# Swapping Side Chains on a Minibinder for 3-Oxoacyl-[Acyl-Carrier-Protein] Reductase

The target is 3-oxoacyl-[acyl-carrier-protein] reductase.

Target sequence: MTDEQFKAMYDVHCEAPFRLIRAAAPLMRDAGKREMRERGAATPRSIINVSSTSGIHGNAGQVNYAMAKMGVVGMTKTVAKEWGAFGVRCNAIAYGMIATRLIGDKSSGESITVGGKKIALGIPGQSSPRESPALMLTPLRRPGEVSEAAGAMLMLACDHSSYVTGHTLEVTGGFGI

Starting binder sequence: SNFKDGKIKLIVLVDKDGEIVNVMVLPGYSDEELEELRKALQKKLDKLPYVKYKVKVIEVDIN

Here is the predicted structure of the unmutated complex.
């Protein structure tokens, strides 16, 4: 593994989400701080980062990916501690095996509407392998569906989870417990 | 609440393969303000030497 390959992994999984969060501070952290000062309550806002079970549990052959995805966990906890007083929650999701499809009309059963236009999005996770012994160790005995992965993310986004911050939610069907 | 109308607006960071890396929920901003943020974030991310990202503003229907 070259230094450039290692740096690229960090750029994708650590540096980019960090830069996004830092650049959003005026509209999240600072806005919440002003709202606390002016009206005694901050509008609830939320950040959901994507981590991986490869970082939490380890996975042979994935040292740089696992390191980067655990960096996301540390960033998640730190942002939660720093921005919580201003109404910002920060959590992470670590996906296990999610049944994914190639990009296209069959990329997922979930889509997101933007300005009345339907957009299909990929949900990160391990590709559904051929046959995997890991399914024998997964209590739900199947890979998760894309709609289930999206549902977990939306659960963390909504105010029904308003007391959940700094957490990394594993969405794995029980694998690794 | 961000789900009161059954709709929520998100800023989503998407990698070159179309996979979500990060999601932000920012209620209280107009579509124009969120588009300005999206552009600013995209510009900052375009400076990374190894990876192309897309920053999207997305509305999700929960109903």
């Amino acid at each position: 593994m070259t230094d450039e390959q290692f740096k690229a992994m960090y750029d994708v999984h650590c540096e980019a989400p960090f830069r996004l969060i830092r650049a959003a501070a005026p509209l999240m952290r600072d806005a919440g701080k002003r709202e606390m000062r002016e009206r005694g309550a901050a509008t609830p806002r939320s950040i959901i980062n994507v981590s991986s079970t490869s970082g939490i549990h380890g996975n042979a052959g994935q040292v740089n990916y696992a390191m980067a995805k655990m960096g996301v966990v540390g960033m998640t906890k730190t942002v939660a501690k720093e921005w919580g007083a201003f109404g910002v929650r920060c959590n992470a999701i670590a996906y296990g095996m999610i049944a994914t499809r190639l990009i296209g009309d069959k990329s997922s059963g979930e889509s997101i509407t933007v300005g009345g236009k339907k957009i299909a999005l990929g949900i990160p996770g391990q590709s559904s392998p051929r046959e995997s012994p890991a399914l024998m160790l997964t209590p739900l005995r199947r890979p998760g569906e894309v709609s289930e992965a999206a549902g977990a993310m939306l659960m963390l986004a909504c105010d029904h989870s308003s007391y959940v911050t700094g957490h990394t939610l594993e969405v794995t069907g029980g694998f690794g417990i | 609440s961000n789900f009161k109308d059954g709709k929520i607006k998100l800023i989503v960071l998407v990698d070159k393969d179309g996979e979500i890396v990060n999601v932000m929920v920012l209620p209280g901003y107009s579509d124009e303000e969120l588009e300005e943020l999206r552009k600013a974030l995209q510009k900052k991310l375009d400076k990374l030497p190894y990876v192309k990202y897309k920053v999207k503003v997305i509305e999700v229907d929960i109903n």

All structures and binding changes here are computed predictions, not measurements.

## 1. Y29E

What Y29E does is sharply reduce predicted binding. The binder's loop residue Tyr29 rests against target Leu27 and hydrogen-bonds to its backbone, whereas the mutant cannot be placed reliably. A charged glutamate probably replaces neither the ring's packing nor its hydroxyl donor.

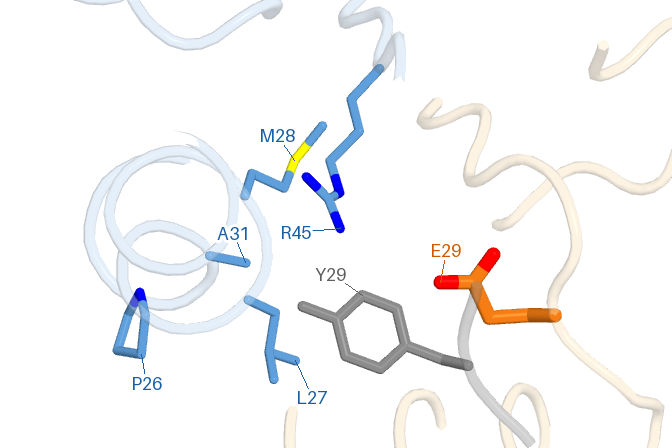
Y29E near target Leu27 and Arg45, with the old side chain gray, the new one orange and target residues blue. Here and below, any dashes link polar atoms that lie close in one sampled model; the discussion ignores those that don't recur across predictions.

## 2. L48Y

Carrying L48Y, the modelled complex appears far less stable than the running best, still the starting design. The binder's loop residue Leu48 sits against Glu15, Ala16 and Arg19 on a target helix. With tyrosine, no convincing bound arrangement emerges, so the ring may be too bulky.

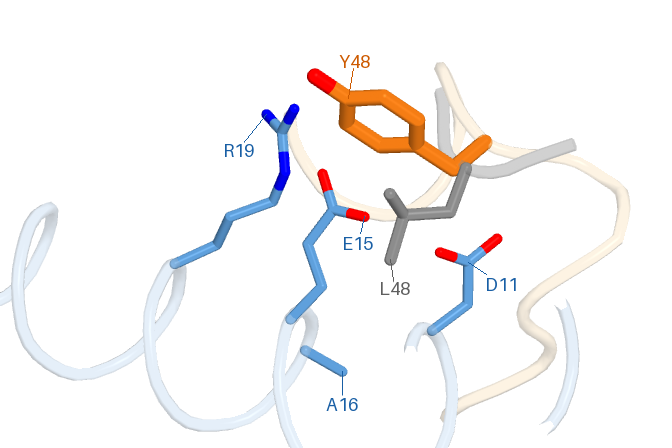
L48Y laid onto the earlier design's pose, beside target Glu15, Ala16 and Arg19.

## 3. Y53Q

According to the prediction, Y53Q makes the binder better at holding the target. In this binder loop, glutamine keeps tyrosine's packing against target Val12 and the hydrogen bond to its backbone, but releases target Asp11 and Ala16. The smaller residue may let its neighbors settle, since binder Leu45 now reaches target Leu20. This mutant becomes the running best.

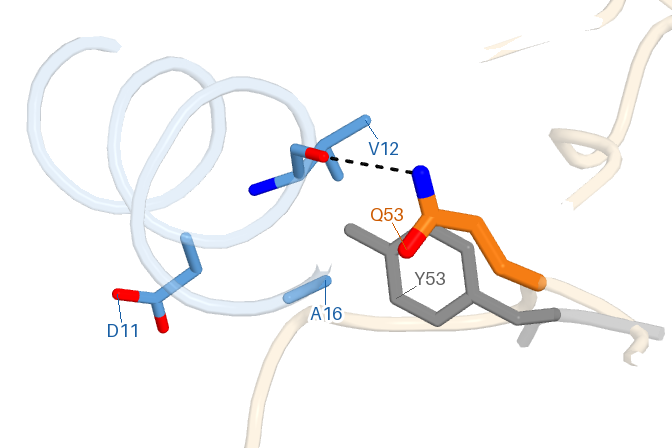
Y53Q with target Asp11, Val12 and Ala16.

## 4. L45A and L48F

Were the binder to take on L45A and L48F, the expected result would be a large loss of binding. On the binder's helix, Ala45 gives up leucine's contacts with target Ala16 and Leu20, while Phe48 keeps the same partners as Leu48. Lost hydrophobic packing is a plausible cause, though neither swap is tested alone.

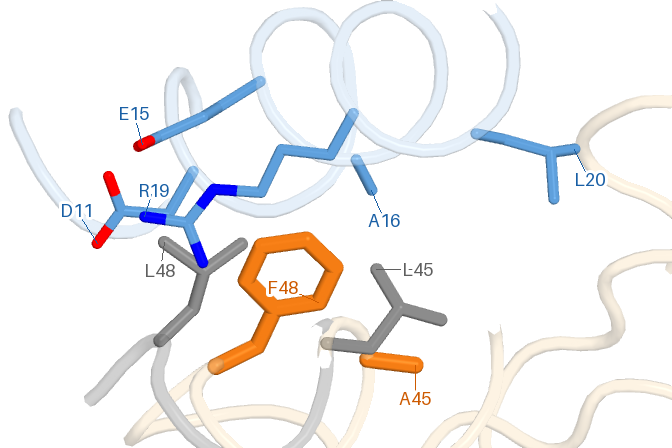
L45A and L48F with target Glu15, Ala16, Arg19 and Leu20.

## 5. L45M

When L45M is introduced into the running best, predicted binding declines steeply. Methionine still touches target Ala16 but trades Leu20 for Arg19. Hydrophobicity alone seems insufficient here: leucine's branched shape may be what fits.

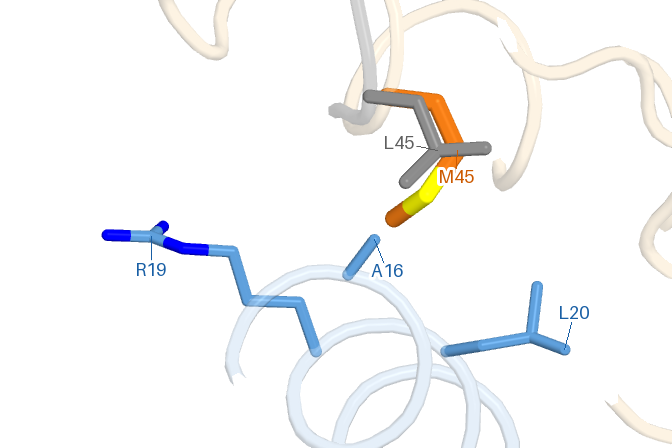
L45M with target Ala16, Arg19 and Leu20.

## 6. L26R

L26R seems to diminish predicted affinity greatly. The binder's loop residue Leu26 nestles against target Leu27 and Met28, and the mutant finds no dependable placement. Burying a charge against these greasy side chains is probably costly.

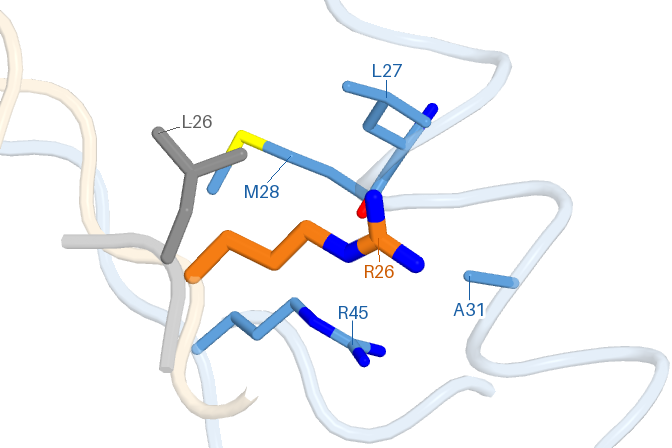
L26R laid onto the earlier design's pose, beside target Leu27 and Met28.

## 7. L41M

What L41M does is boost predicted binding. This binder helix position keeps target Leu20 and shifts from Ala23 to Ala24, while the backbone of binder Lys44 gains a hydrogen bond to target Arg19. Methionine's longer, flexible chain may follow this surface better. The swap joins Y53Q in the running best.

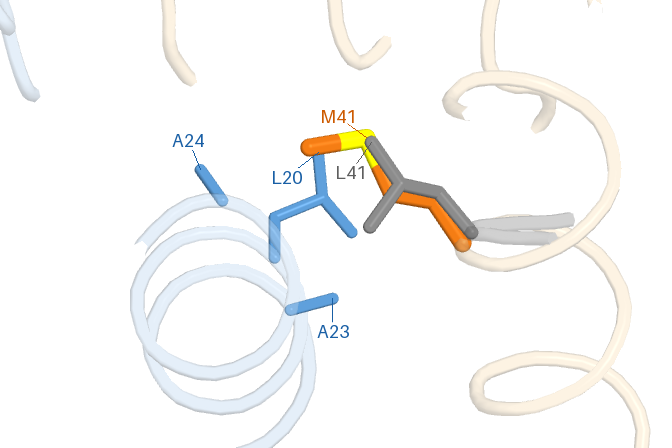
L41M with target Leu20, Ala23 and Ala24.

## 8. P27Q and Q53I

With P27Q and Q53I, both in binder loops, the modelled complex looks much less stable than the running best. Gln27, like proline, only grazes target Thr43, Pro44 and Arg45. Ile53 adds contact with target Ala16 but cannot hydrogen-bond to Val12's backbone as glutamine does. Losing that bond, proline's rigidity, or both could be responsible.

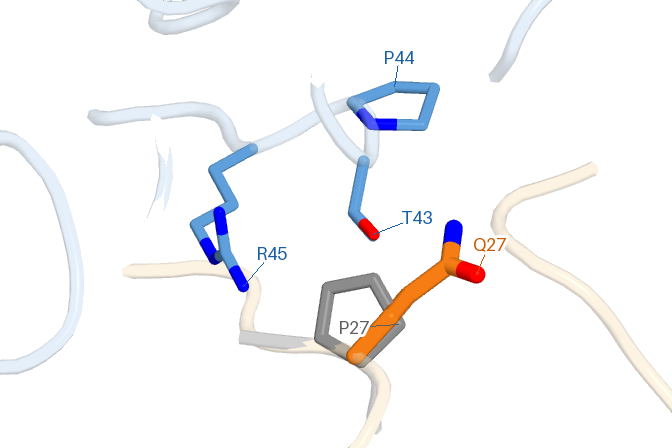
P27Q with target Thr43, Pro44 and Arg45.

## 9. V21E and Y50W

By the prediction, V21E and Y50W make the binder no better or worse at holding the target. On a binder strand, Glu21 trades packing against target Pro17 for a salt bridge with Lys69. In a binder loop, Trp50 covers target Glu4, Lys7 and Ala8, as tyrosine does, and adds Asp11. Gains and losses may cancel, and neither swap is kept.

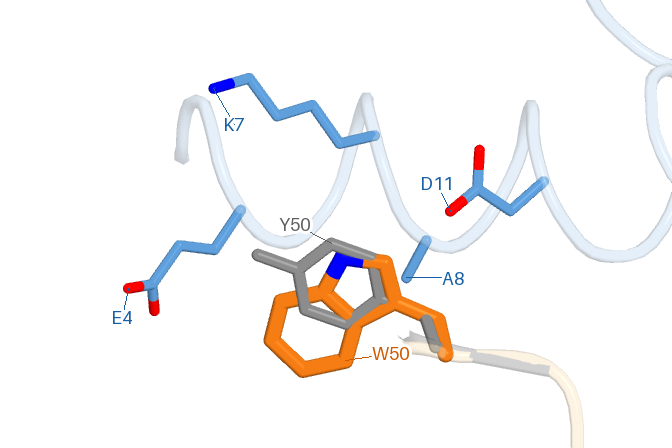
Y50W with target Glu4, Lys7, Ala8 and Asp11.

## 10. L13S and E19T

Should the binder take on L13S and E19T, predicted binding would improve. On a binder strand, Ser13 gives up target Ala16 and Pro17 and merely brushes Leu20. In a binder loop, Thr19 keeps target Pro124 and exchanges Gly122 for Ile123. Binder Asn22 and Val23 regain packing against target Leu20 and Ile48, although binder Val21 loses its backbone bond to target Val50. These mixed changes do not clearly explain the gain. Both swaps are carried forward.

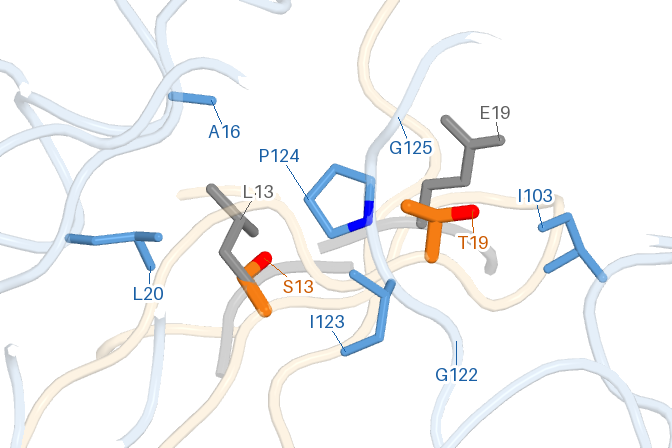
L13S and E19T with target Ala16, Leu20, Ile123 and Pro124.

## 11. I62N

When I62N enters the running best, computed binding holds steady. Ile62, near the binder's end, only skims target Leu154, and asparagine makes no lasting contact. There is apparently little to lose, and the swap is not kept.

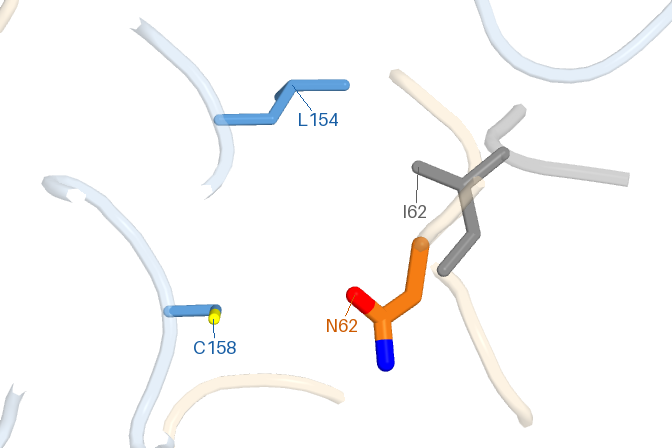
I62N with target Leu154 and Cys158.

## 12. V25T

V25T seems to leave predicted affinity intact. Threonine, similar in shape to valine, preserves the binder strand's backbone pairing with target Ser46 and its contact with Ala157. An added hydrogen bond to Ser46's backbone may just repay the cost of taking a hydroxyl out of water. Valine stays.

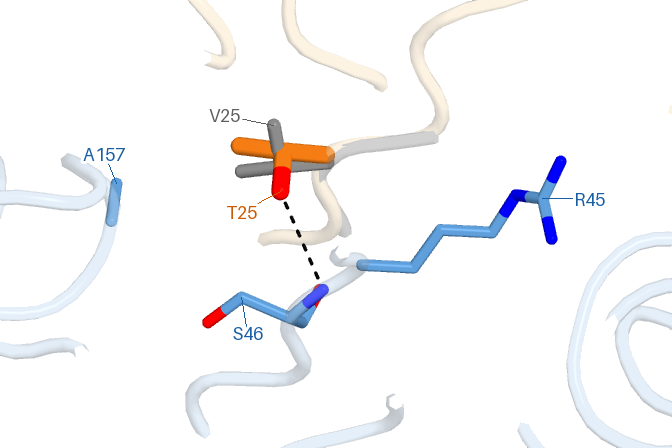
V25T with target Arg45, Ser46 and Ala157.

## 13. Y29D and E59L

What Y29D and E59L do together is cut predicted binding severely. Binder Asp29 loses the hydrogen bond to target Leu27 and scarcely reaches it or Arg45. On a binder strand, Leu59 loses only faint contact with target Ile112 and Thr113. Given Y29E, the missing tyrosine is the likelier cause, though this pair cannot prove it.

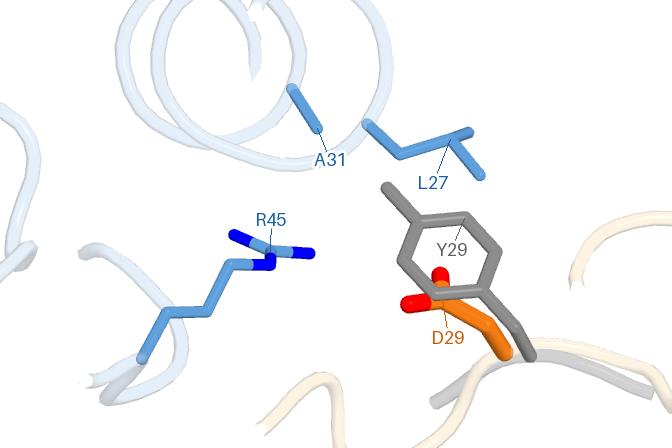
Y29D with target Leu27, Ala31 and Arg45.

## 14. V55F and D61M

Carrying V55F and D61M, the predicted complex appears far less stable than the running best. Both lie on one binder strand: Phe55 presses against target Leu20, which valine only grazes, and Met61 brushes target Thr113, where aspartate has no regular partner. Binder Tyr29, Lys44 and Tyr50 each lose some packing, so the added bulk may unsettle the wider fit.

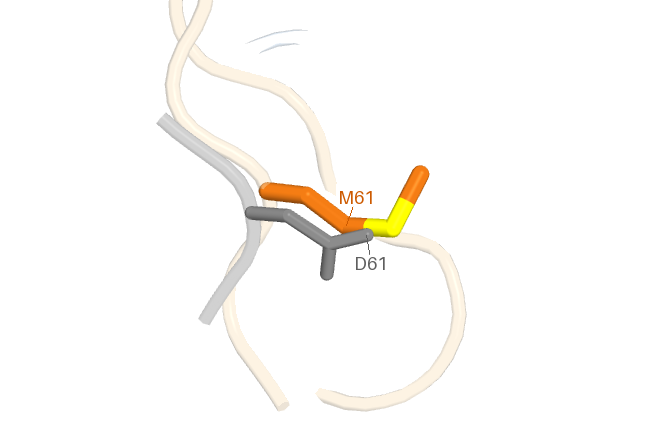
D61M, with no target residue close enough to be drawn.

## 15. F3D

According to the prediction, F3D leaves the binder's hold about the same. This loop position loses its packing against target Cys158 and brings a like charge near target Asp159, with which binder Asn2 also loses contacts. That this costs so little suggests the binder's tip contributes little. The swap is not kept.

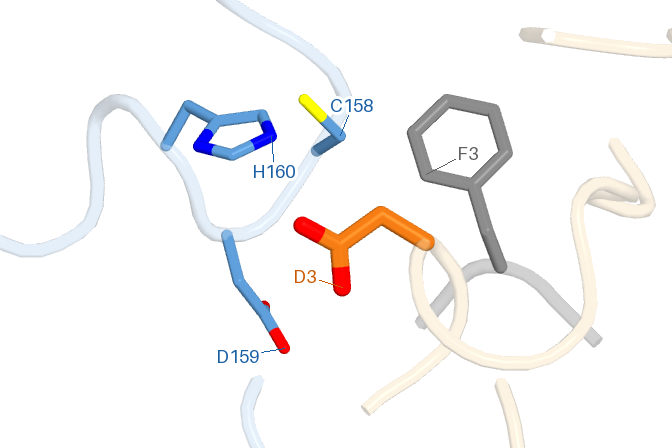
F3D with target Cys158, Asp159 and His160.

## 16. P27W

Were the binder to adopt P27W, a large loss of binding would be expected. Tryptophan touches target Thr43 just as proline does, so the contacts do not explain the drop. Proline may hold the binder's loop in a useful shape, which would also fit the mutant containing P27Q.

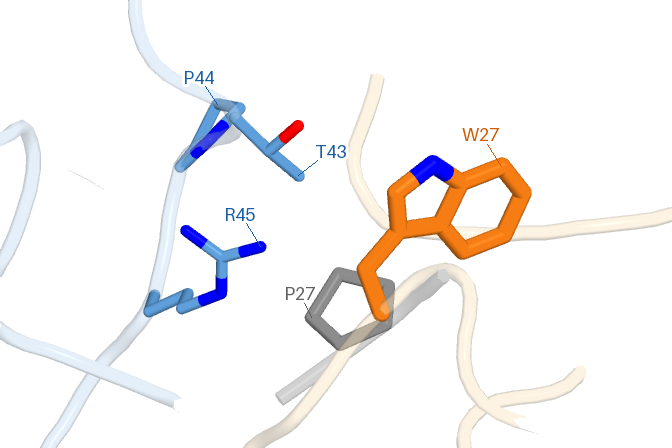
P27W with target Thr43, Pro44 and Arg45.

## 17. D17Q

With D17Q introduced into the running best, modelled binding stays level. Neither aspartate nor glutamine consistently reaches the target from this binder loop, and the swap is dropped.

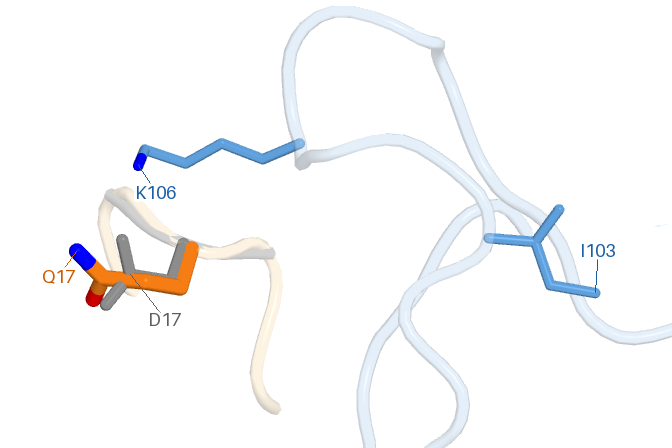
D17Q with target Ile103 and Lys106.

## 18. N2M and E59M

N2M and E59M seem to leave computed affinity unchanged. The binder loses Asn2's hydrogen bonds to target Ala157 and Asp159 and Glu59's light touch on target Ile112 and Thr113, and neither methionine finds a steady partner. Such hydrogen bonds may be worth little if water can replace them. Neither swap is kept.

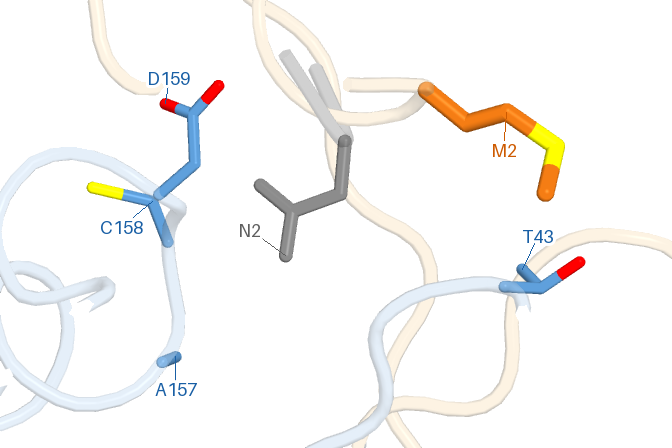
N2M with target Ala157, Cys158 and Asp159.

## 19. D17S

What D17S does, basically, is leave predicted binding as it was. Serine, like aspartate and glutamine, makes no persistent target contact from this binder loop, so the running best stands.

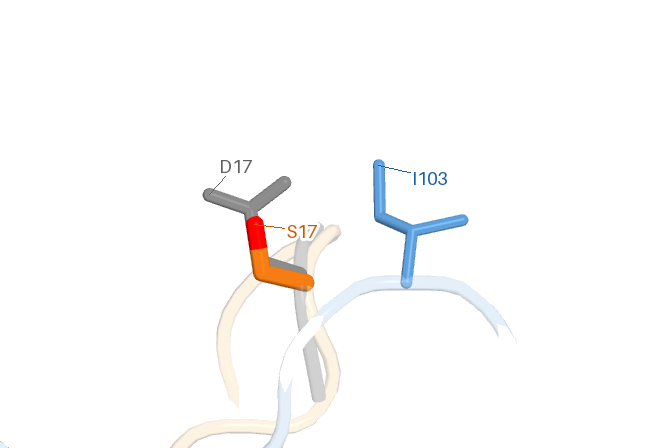
D17S with target Ile103.

## What this target wants from a binder

The overall best carries L13S, E19T, L41M and Y53Q. It has a confidently modelled interface and is predicted to bind far better than the start.

Final sequence: SNFKDGKIKLIVSVDKDGTIVNVMVLPGYSDEELEELRKAMQKKLDKLPYVKQKVKVIEVDIN

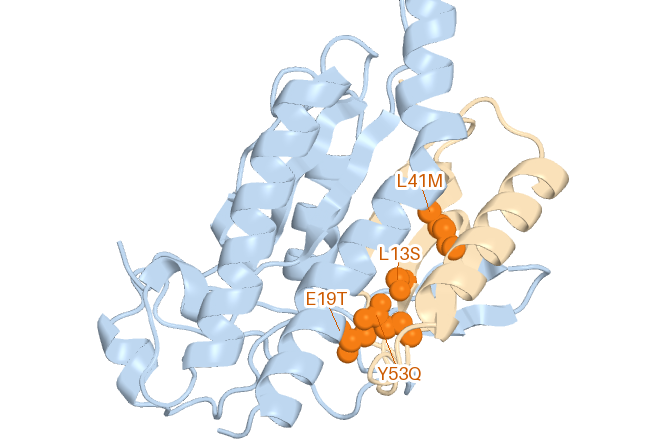
The final complex, with the target pale blue, the binder pale orange and side chains that differ from the start as orange spheres.

The predictions favor closely fitted hydrophobic packing along the target's helical stretch from Ala16 to Met28. The binder supplies it with leucines at 26, 45 and 48, methionine at 41, and Tyr29, which combines a ring with a hydrogen-bond donor. Binder Val23 and Val25 also pair by their backbones with target Ile48 and Ser46, and threonine is tolerated at 25.

Around this core, the predictions favor proline at binder position 27, glutamine over tyrosine at 53, and the small polar Ser13 and Thr19, tested only together. Positions 2, 3, 17 and 62 appear forgiving. The changes to avoid are charges at 26 or 29, aromatic rings at 48, replacing Leu45 or Pro27, and enlarging 55 and 61 together.